# Side-chain choices for a nanobody against a bacterial 5'-nucleotidase

This site on a bacterial 5'-nucleotidase mixes hydrophobic side chains with charged groups and exposed backbone. A binder must cover the nonpolar surface while compensating the polar groups that it removes from water.

Target sequence: MQPDLKDYLVVGISSRALFDLEKENKIYEEKGLQEYCRYQIEHENEILKPGAGFQLVKALLRINSLVSSGRKIEVIIMSRNSADTSLRIFNSIEHYGLDITL

Starting nanobody: QVQLVESGGGSVQAGGSLRLSCAASGQTSNIAVMGWFRQAPGKEREGVAALNTKLGIAYYADSVKGRFTVSLDNAKNTVYLQMNSLKPEDTALYYCAAQERGFRDPLNPSNYKYWGQGTQVTVSA

Numbering is sequential along each chain and follows no antibody scheme. All structures and binding effects described here come from computation, not experiment.

At the start, the binder's CDR2 lies against target Phe54, Lys58, Leu61, Arg62, Ser65, Tyr96 and Gly97, while CDR3 reaches target Glu74, Asp99 and Thr101. Each trial makes substitutions in the working design, the best binder so far, and is judged against it.

## 1. Gly102 to Ser

Changing Gly102 to Ser weakens predicted binding. This CDR3 glycine only grazes target Gly97, and the variant has no reliable pose. So faint a contact explains little, although the loop may need glycine's small size or backbone freedom.

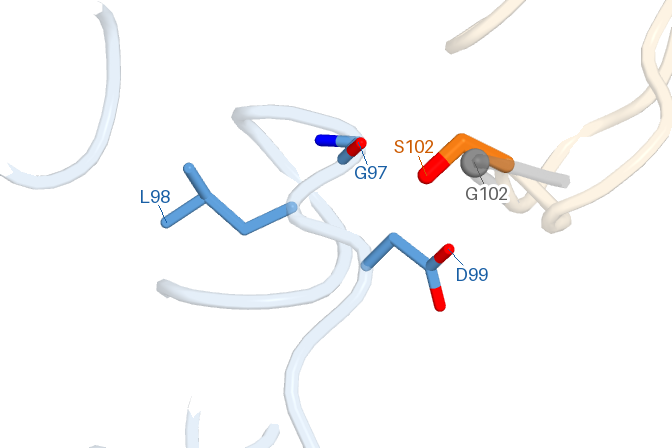
Gly102 to Ser, overlaid on the earlier pose near target Gly97, Leu98 and Asp99, with the old residue gray, the new orange and the target blue. Throughout, dashed lines are the polar contacts of just the one model drawn; the text follows the consensus of the predictions, so the two can differ.

## 2. Ile57 to Thr

Introducing Thr in place of Ile57 lowers predicted affinity. The CDR2 isoleucine rests against target Leu61 and Arg62, whereas the variant cannot be placed confidently. The shorter, more polar threonine probably covers this stretch of helix less well.

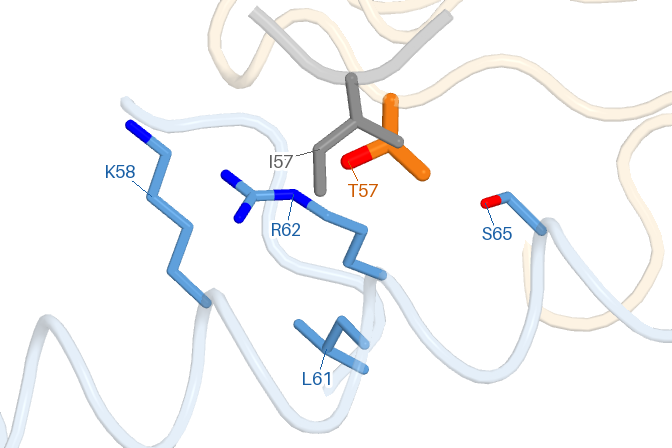
Ile57 to Thr, beside target Lys58, Leu61, Arg62 and Ser65.

## 3. Tyr59 to Leu

Computed affinity decreases following Tyr59 to Leu. The CDR2 tyrosine lies against target Ser65, and no dependable pose emerges with leucine. A branched side chain may be a poor replacement for the ring's reach and flat face.

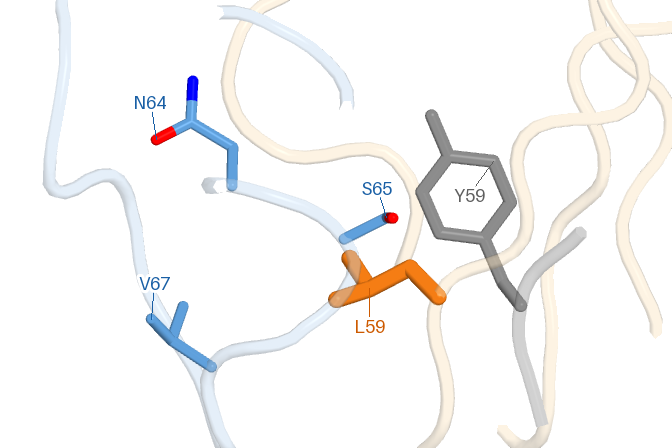
Tyr59 to Leu, beside target Asn64, Ser65 and Val67.

## 4. Ala32 to Gln

For Ala32 to Gln, predicted binding is lower. This CDR1 alanine brushes target Glu94, His95 and Gly97. The variant's placement is uncertain, but a space that accommodates a methyl group may be too tight for glutamine.

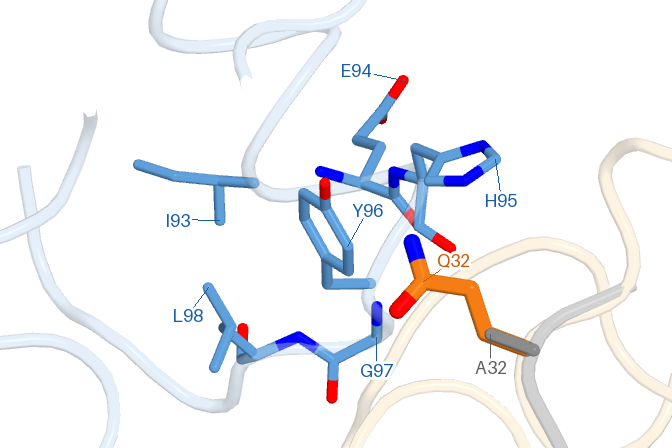
Ala32 to Gln, overlaid on the earlier pose near target Glu94, His95 and Gly97.

## 5. Leu55 to Trp

Leu55 to Trp weakens modelled binding relative to the working design. The CDR2 leucine sits against target Phe54 and Lys58, and its backbone hydrogen-bonds to that lysine. Tryptophan yields no trustworthy pose, possibly because the indole is too bulky for this patch.

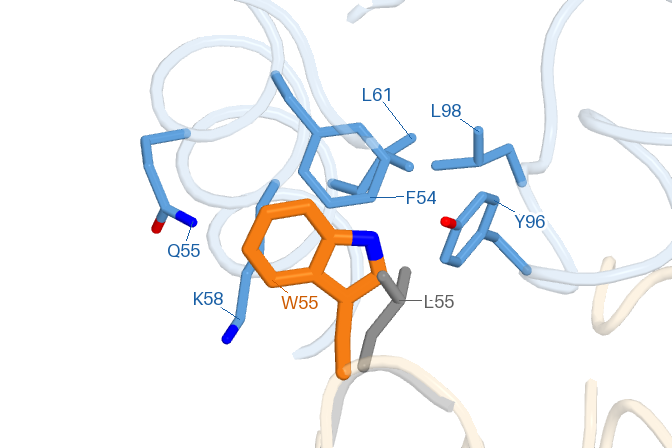
Leu55 to Trp, overlaid on the earlier pose near target Phe54, Lys58 and Leu98.

## 6. Leu55 to Asn

Replacing Leu55 with Asn lowers expected affinity. Asparagine is close to leucine in size, but would put a polar amide where hydrocarbon meets target Phe54 and Lys58. Although its contacts are unresolved, this and the tryptophan result suggest that both shape and nonpolar character matter.

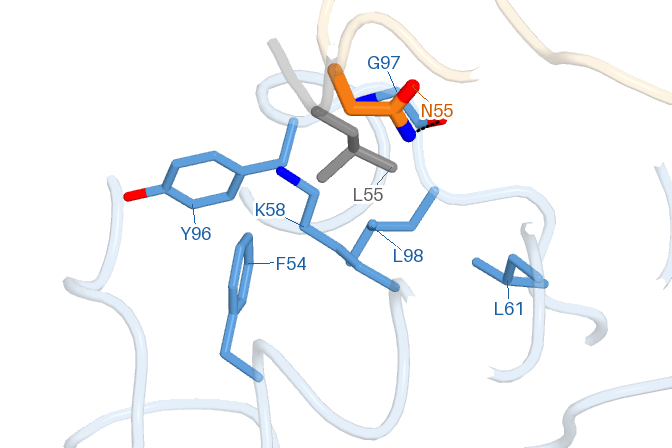
Leu55 to Asn, beside target Phe54, Lys58, Tyr96 and Leu98.

## 7. Lys54 to Leu

Predicted affinity increases following Lys54 to Leu, and this variant becomes the working design. The CDR2 lysine contacts target Tyr96, whereas leucine covers target His95 as well. In CDR3, binder Gly102 gains a backbone-to-backbone hydrogen bond with target His95, and binder Arg104 bonds to the backbone of target Leu98. The benefit may come from wider contact with the rings, from the adjustment of CDR3, or from both.

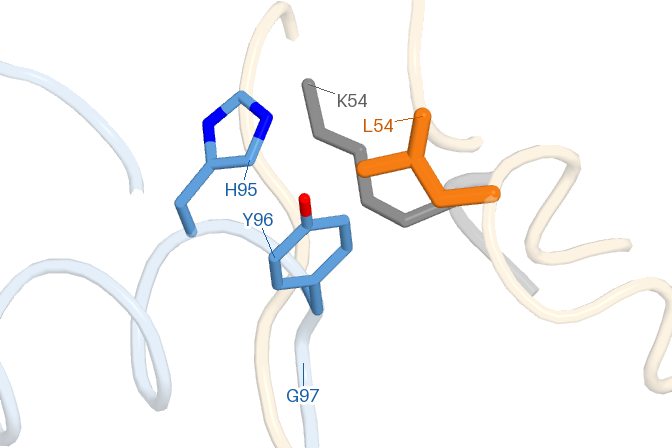
Lys54 to Leu, beside target His95, Tyr96 and Gly97.

## 8. Leu55 to Asn and Gly102 to Ile

For Leu55 to Asn with Gly102 to Ile, predicted binding is much lower. Binder Leu55 now nestles among target Phe54, Lys58, Tyr96 and Leu98, while binder Gly102 bonds to the backbone of target His95. The variant has no reliable pose. An amide in the nonpolar patch and a branched side chain in the loop could both contribute.

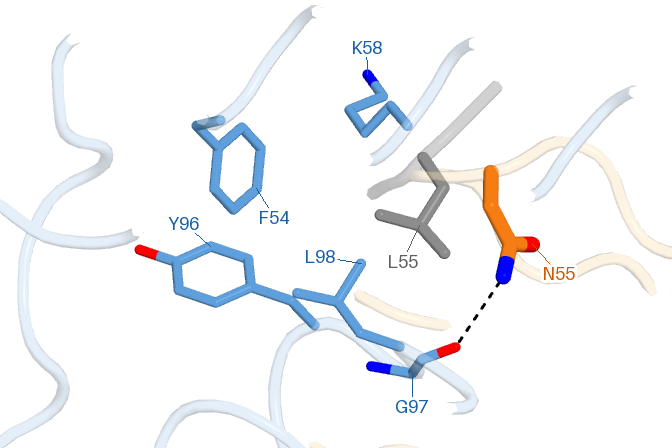
Leu55 to Asn, beside target Phe54, Lys58, Tyr96 and Leu98.

## 9. Arg101 to Asn and Arg104 to Gly

Arg101 to Asn with Arg104 to Gly greatly weakens computed binding. In CDR3, Arg101 only skims target His95, but Arg104 lies against target Asp99 and hydrogen-bonds to the backbone of target Leu98 and Ile100. Glycine cannot supply those side-chain interactions. However, the variant cannot be placed confidently, and the loss cannot be assigned to either substitution alone.

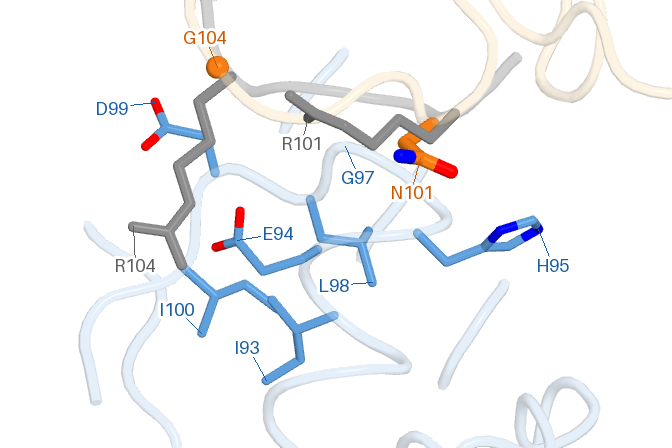
Arg101 to Asn and Arg104 to Gly, overlaid on the earlier pose near target His95, Leu98, Asp99 and Ile100.

## 10. Arg101 to Pro

Introducing Pro in place of Arg101 sharply lowers predicted affinity. The variant lacks a dependable pose, which arginine's marginal contact with target His95 does not explain. Proline restricts the backbone and may, in this background, disturb the bond from neighbouring Gly102 to the target.

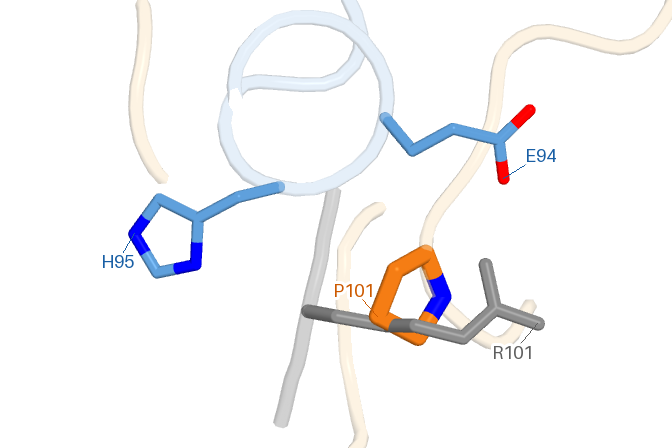
Arg101 to Pro, beside target Glu94 and His95.

## 11. Leu55 to Ile and Arg101 to Tyr

Modelled affinity decreases following Leu55 to Ile with Arg101 to Tyr. Isoleucine keeps leucine's contacts with target Phe54, Lys58, Tyr96 and Leu98, and adds a backbone hydrogen bond to that lysine. Tyrosine, like arginine, scarcely reaches target His95. These contacts do not account for the decline.

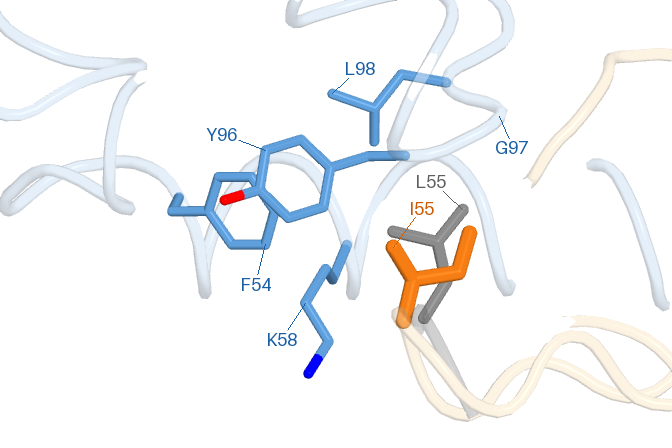
Leu55 to Ile, beside target Phe54, Lys58, Tyr96 and Leu98.

## 12. Leu54 to His and Leu55 to Ala

For Leu54 to His with Leu55 to Ala, expected binding is far lower. Together the leucines cover target Phe54, Lys58, His95, Tyr96 and Leu98, and without them no convincing pose emerges. A polar ring and a methyl group probably leave much of this surface poorly covered, though their separate effects are unknown.

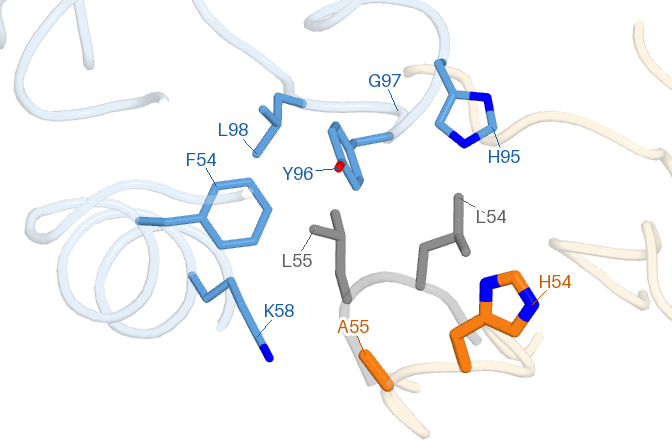
Leu54 to His and Leu55 to Ala, overlaid on the earlier pose near target Phe54, Lys58, His95 and Tyr96.

## 13. Arg101 to Tyr

Arg101 to Tyr alone weakens predicted binding. Either residue makes only glancing contact with target His95, so the cause is not evident at the interface. Because tyrosine is enough to produce a loss, trial 11 does not establish that Ile55 is harmful in the binder.

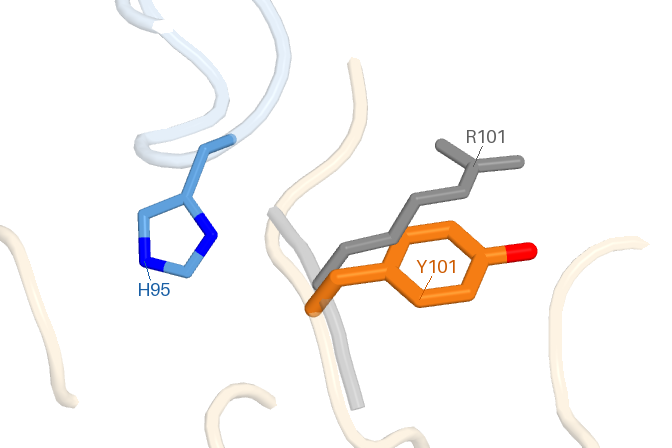
Arg101 to Tyr, beside target His95.

## 14. Gly56 to Asp and Arg101 to Pro

Introducing Gly56 to Asp together with Arg101 to Pro raises predicted affinity, and both enter the working design. In CDR2, Asp56 retains glycine's backbone hydrogen bond to target Arg62. In CDR3, Pro101 lightly touches target Glu94, where arginine grazed target His95.

Other contacts rearrange. Binder Gly102 moves its backbone hydrogen bond from target His95 to Glu94, binder Phe103 settles against target Asp99, and binder Asn52 bonds to the backbone of target Gly97. Binder Arg104 loses its bonds to the backbone of target Leu98 and Ile100.

Proline alone is strongly unfavorable in the same background (trial 10), so adding Asp56 turns that loss into a gain. Its negative charge may suit the nearby target Arg62, although no salt bridge is modelled. Asp56 is untested without proline.

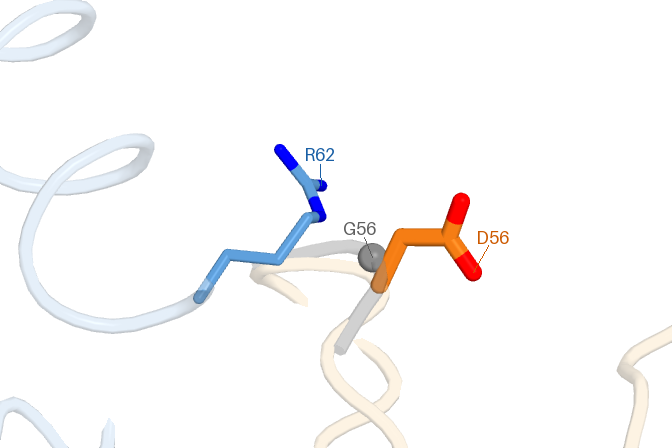
Gly56 to Asp, beside target Arg62.

## 15. Leu54 to Lys

Computed affinity increases following Leu54 to Lys, and the working design regains its original lysine. Like leucine, it now lies against both target His95 and Tyr96, while Asn30 in CDR1 gains a hydrogen bond to that histidine. Lysine's methylene chain can cover rings while leaving its charge in water. The contrast with trial 7 suggests that the preference here depends on how binder Asp56 and Pro101 arrange the loops.

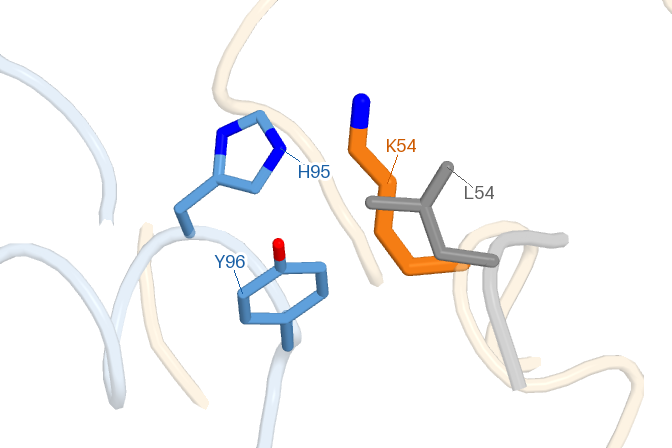
Leu54 to Lys, beside target His95 and Tyr96.

## 16. Gly102 to Asn and Phe103 to Tyr

For Gly102 to Asn with Phe103 to Tyr, modelled binding is much lower. Glycine's backbone bond to target Glu94 disappears, and asparagine finds no lasting contact. Tyrosine keeps phenylalanine's contact with target Gly97 but not with Asp99, and binder Asn30 loses its bond to target His95. Either substitution could be unseating CDR3.

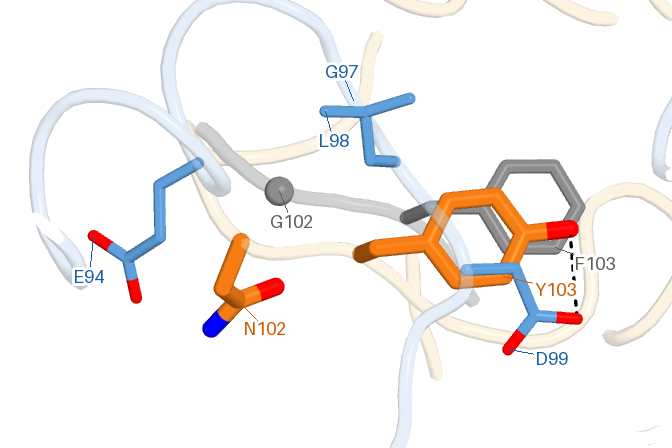
Gly102 to Asn and Phe103 to Tyr, beside target Glu94, Gly97 and Asp99.

## 17. Phe103 to Leu

Phe103 to Leu greatly weakens predicted binding. The phenyl ring spans target Gly97 and Asp99, whereas leucine meets target Leu98, and the bond from binder Asn30 to target His95 is lost. A flat ring plausibly fits the exposed backbone around a glycine better than a branched aliphatic group does.

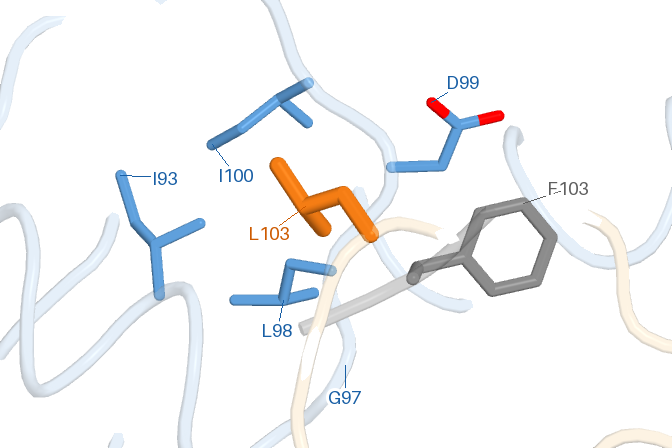
Phe103 to Leu, beside target Gly97, Leu98 and Asp99.

## 18. Lys54 to Gly

Replacing Lys54 with Gly sharply lowers expected affinity. Close contact with target His95 and Tyr96 dwindles to a light touch on the tyrosine, and binder Asn52 loses its hydrogen bond to that residue's backbone. Lysine and leucine are each favored in one background, so their shared hydrocarbon bulk is probably what glycine lacks.

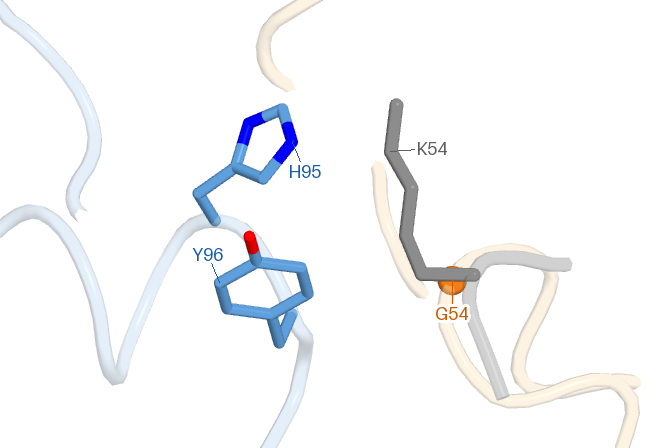
Lys54 to Gly, beside target His95 and Tyr96.

## 19. Gly102 to Asp

Predicted affinity decreases steeply following Gly102 to Asp. The backbone bond to target Glu94 gives way to a close approach between negative charges, and binder Asn30 loses its bond to target His95. Repulsion probably adds to the cost, but neutral serine is also unfavorable in trial 1, suggesting a broader need for glycine.

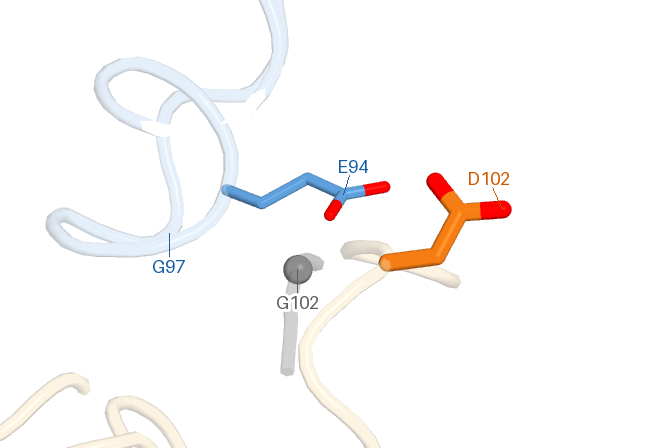
Gly102 to Asp, beside target Glu94 and Gly97.

## The resulting design and what the target favors

The best design is that of trial 15: QVQLVESGGGSVQAGGSLRLSCAASGQTSNIAVMGWFRQAPGKEREGVAALNTKLDIAYYADSVKGRFTVSLDNAKNTVYLQMNSLKPEDTALYYCAAQEPGFRDPLNPSNYKYWGQGTQVTVSA

It differs from the start by Gly56 to Asp and Arg101 to Pro. Its predicted binding is far better, and its interface is modelled with confidence.

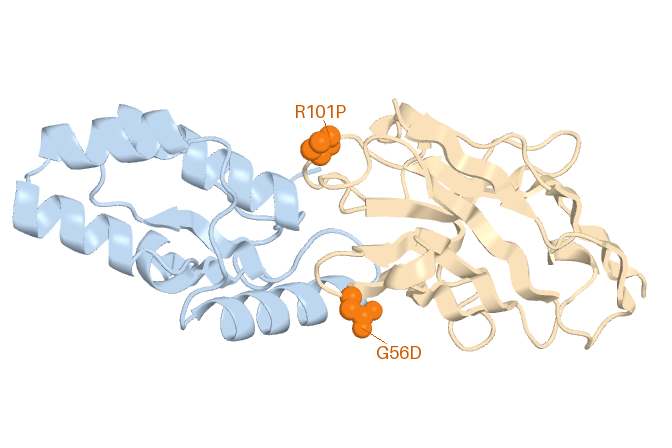
The whole final complex, with the target pale blue, the binder pale orange and the side chains that differ from the start as orange spheres.

The predictions favor a CDR2 that lays hydrocarbon on the target's helices. Binder Leu55 meets target Phe54 and Leu98, binder Ile57 covers target Leu61 and Arg62, and binder Tyr59 rests on target Ser65. Binder position 54 needs enough side chain to cover target His95 and Tyr96, with lysine preferred once Asp56 and Pro101 are present. Those two substitutions are best kept together.

In CDR3, the predictions favor Gly102 for backbone pairing with target Glu94, and Phe103 for covering target Gly97 and Asp99. Hydrogen bonds from binder Asn30 to target His95, and from binder Asn52 to the backbone of target Tyr96 and Gly97, accompany this arrangement, although neither asparagine is tested directly.

The binder changes to avoid, on these predictions, are a very bulky or polar residue at 55, threonine at 57, leucine in place of the ring at 59 or 103, glutamine at 32, glycine at 54, tyrosine at 101, proline at 101 without Asp56, and an added side chain at 102.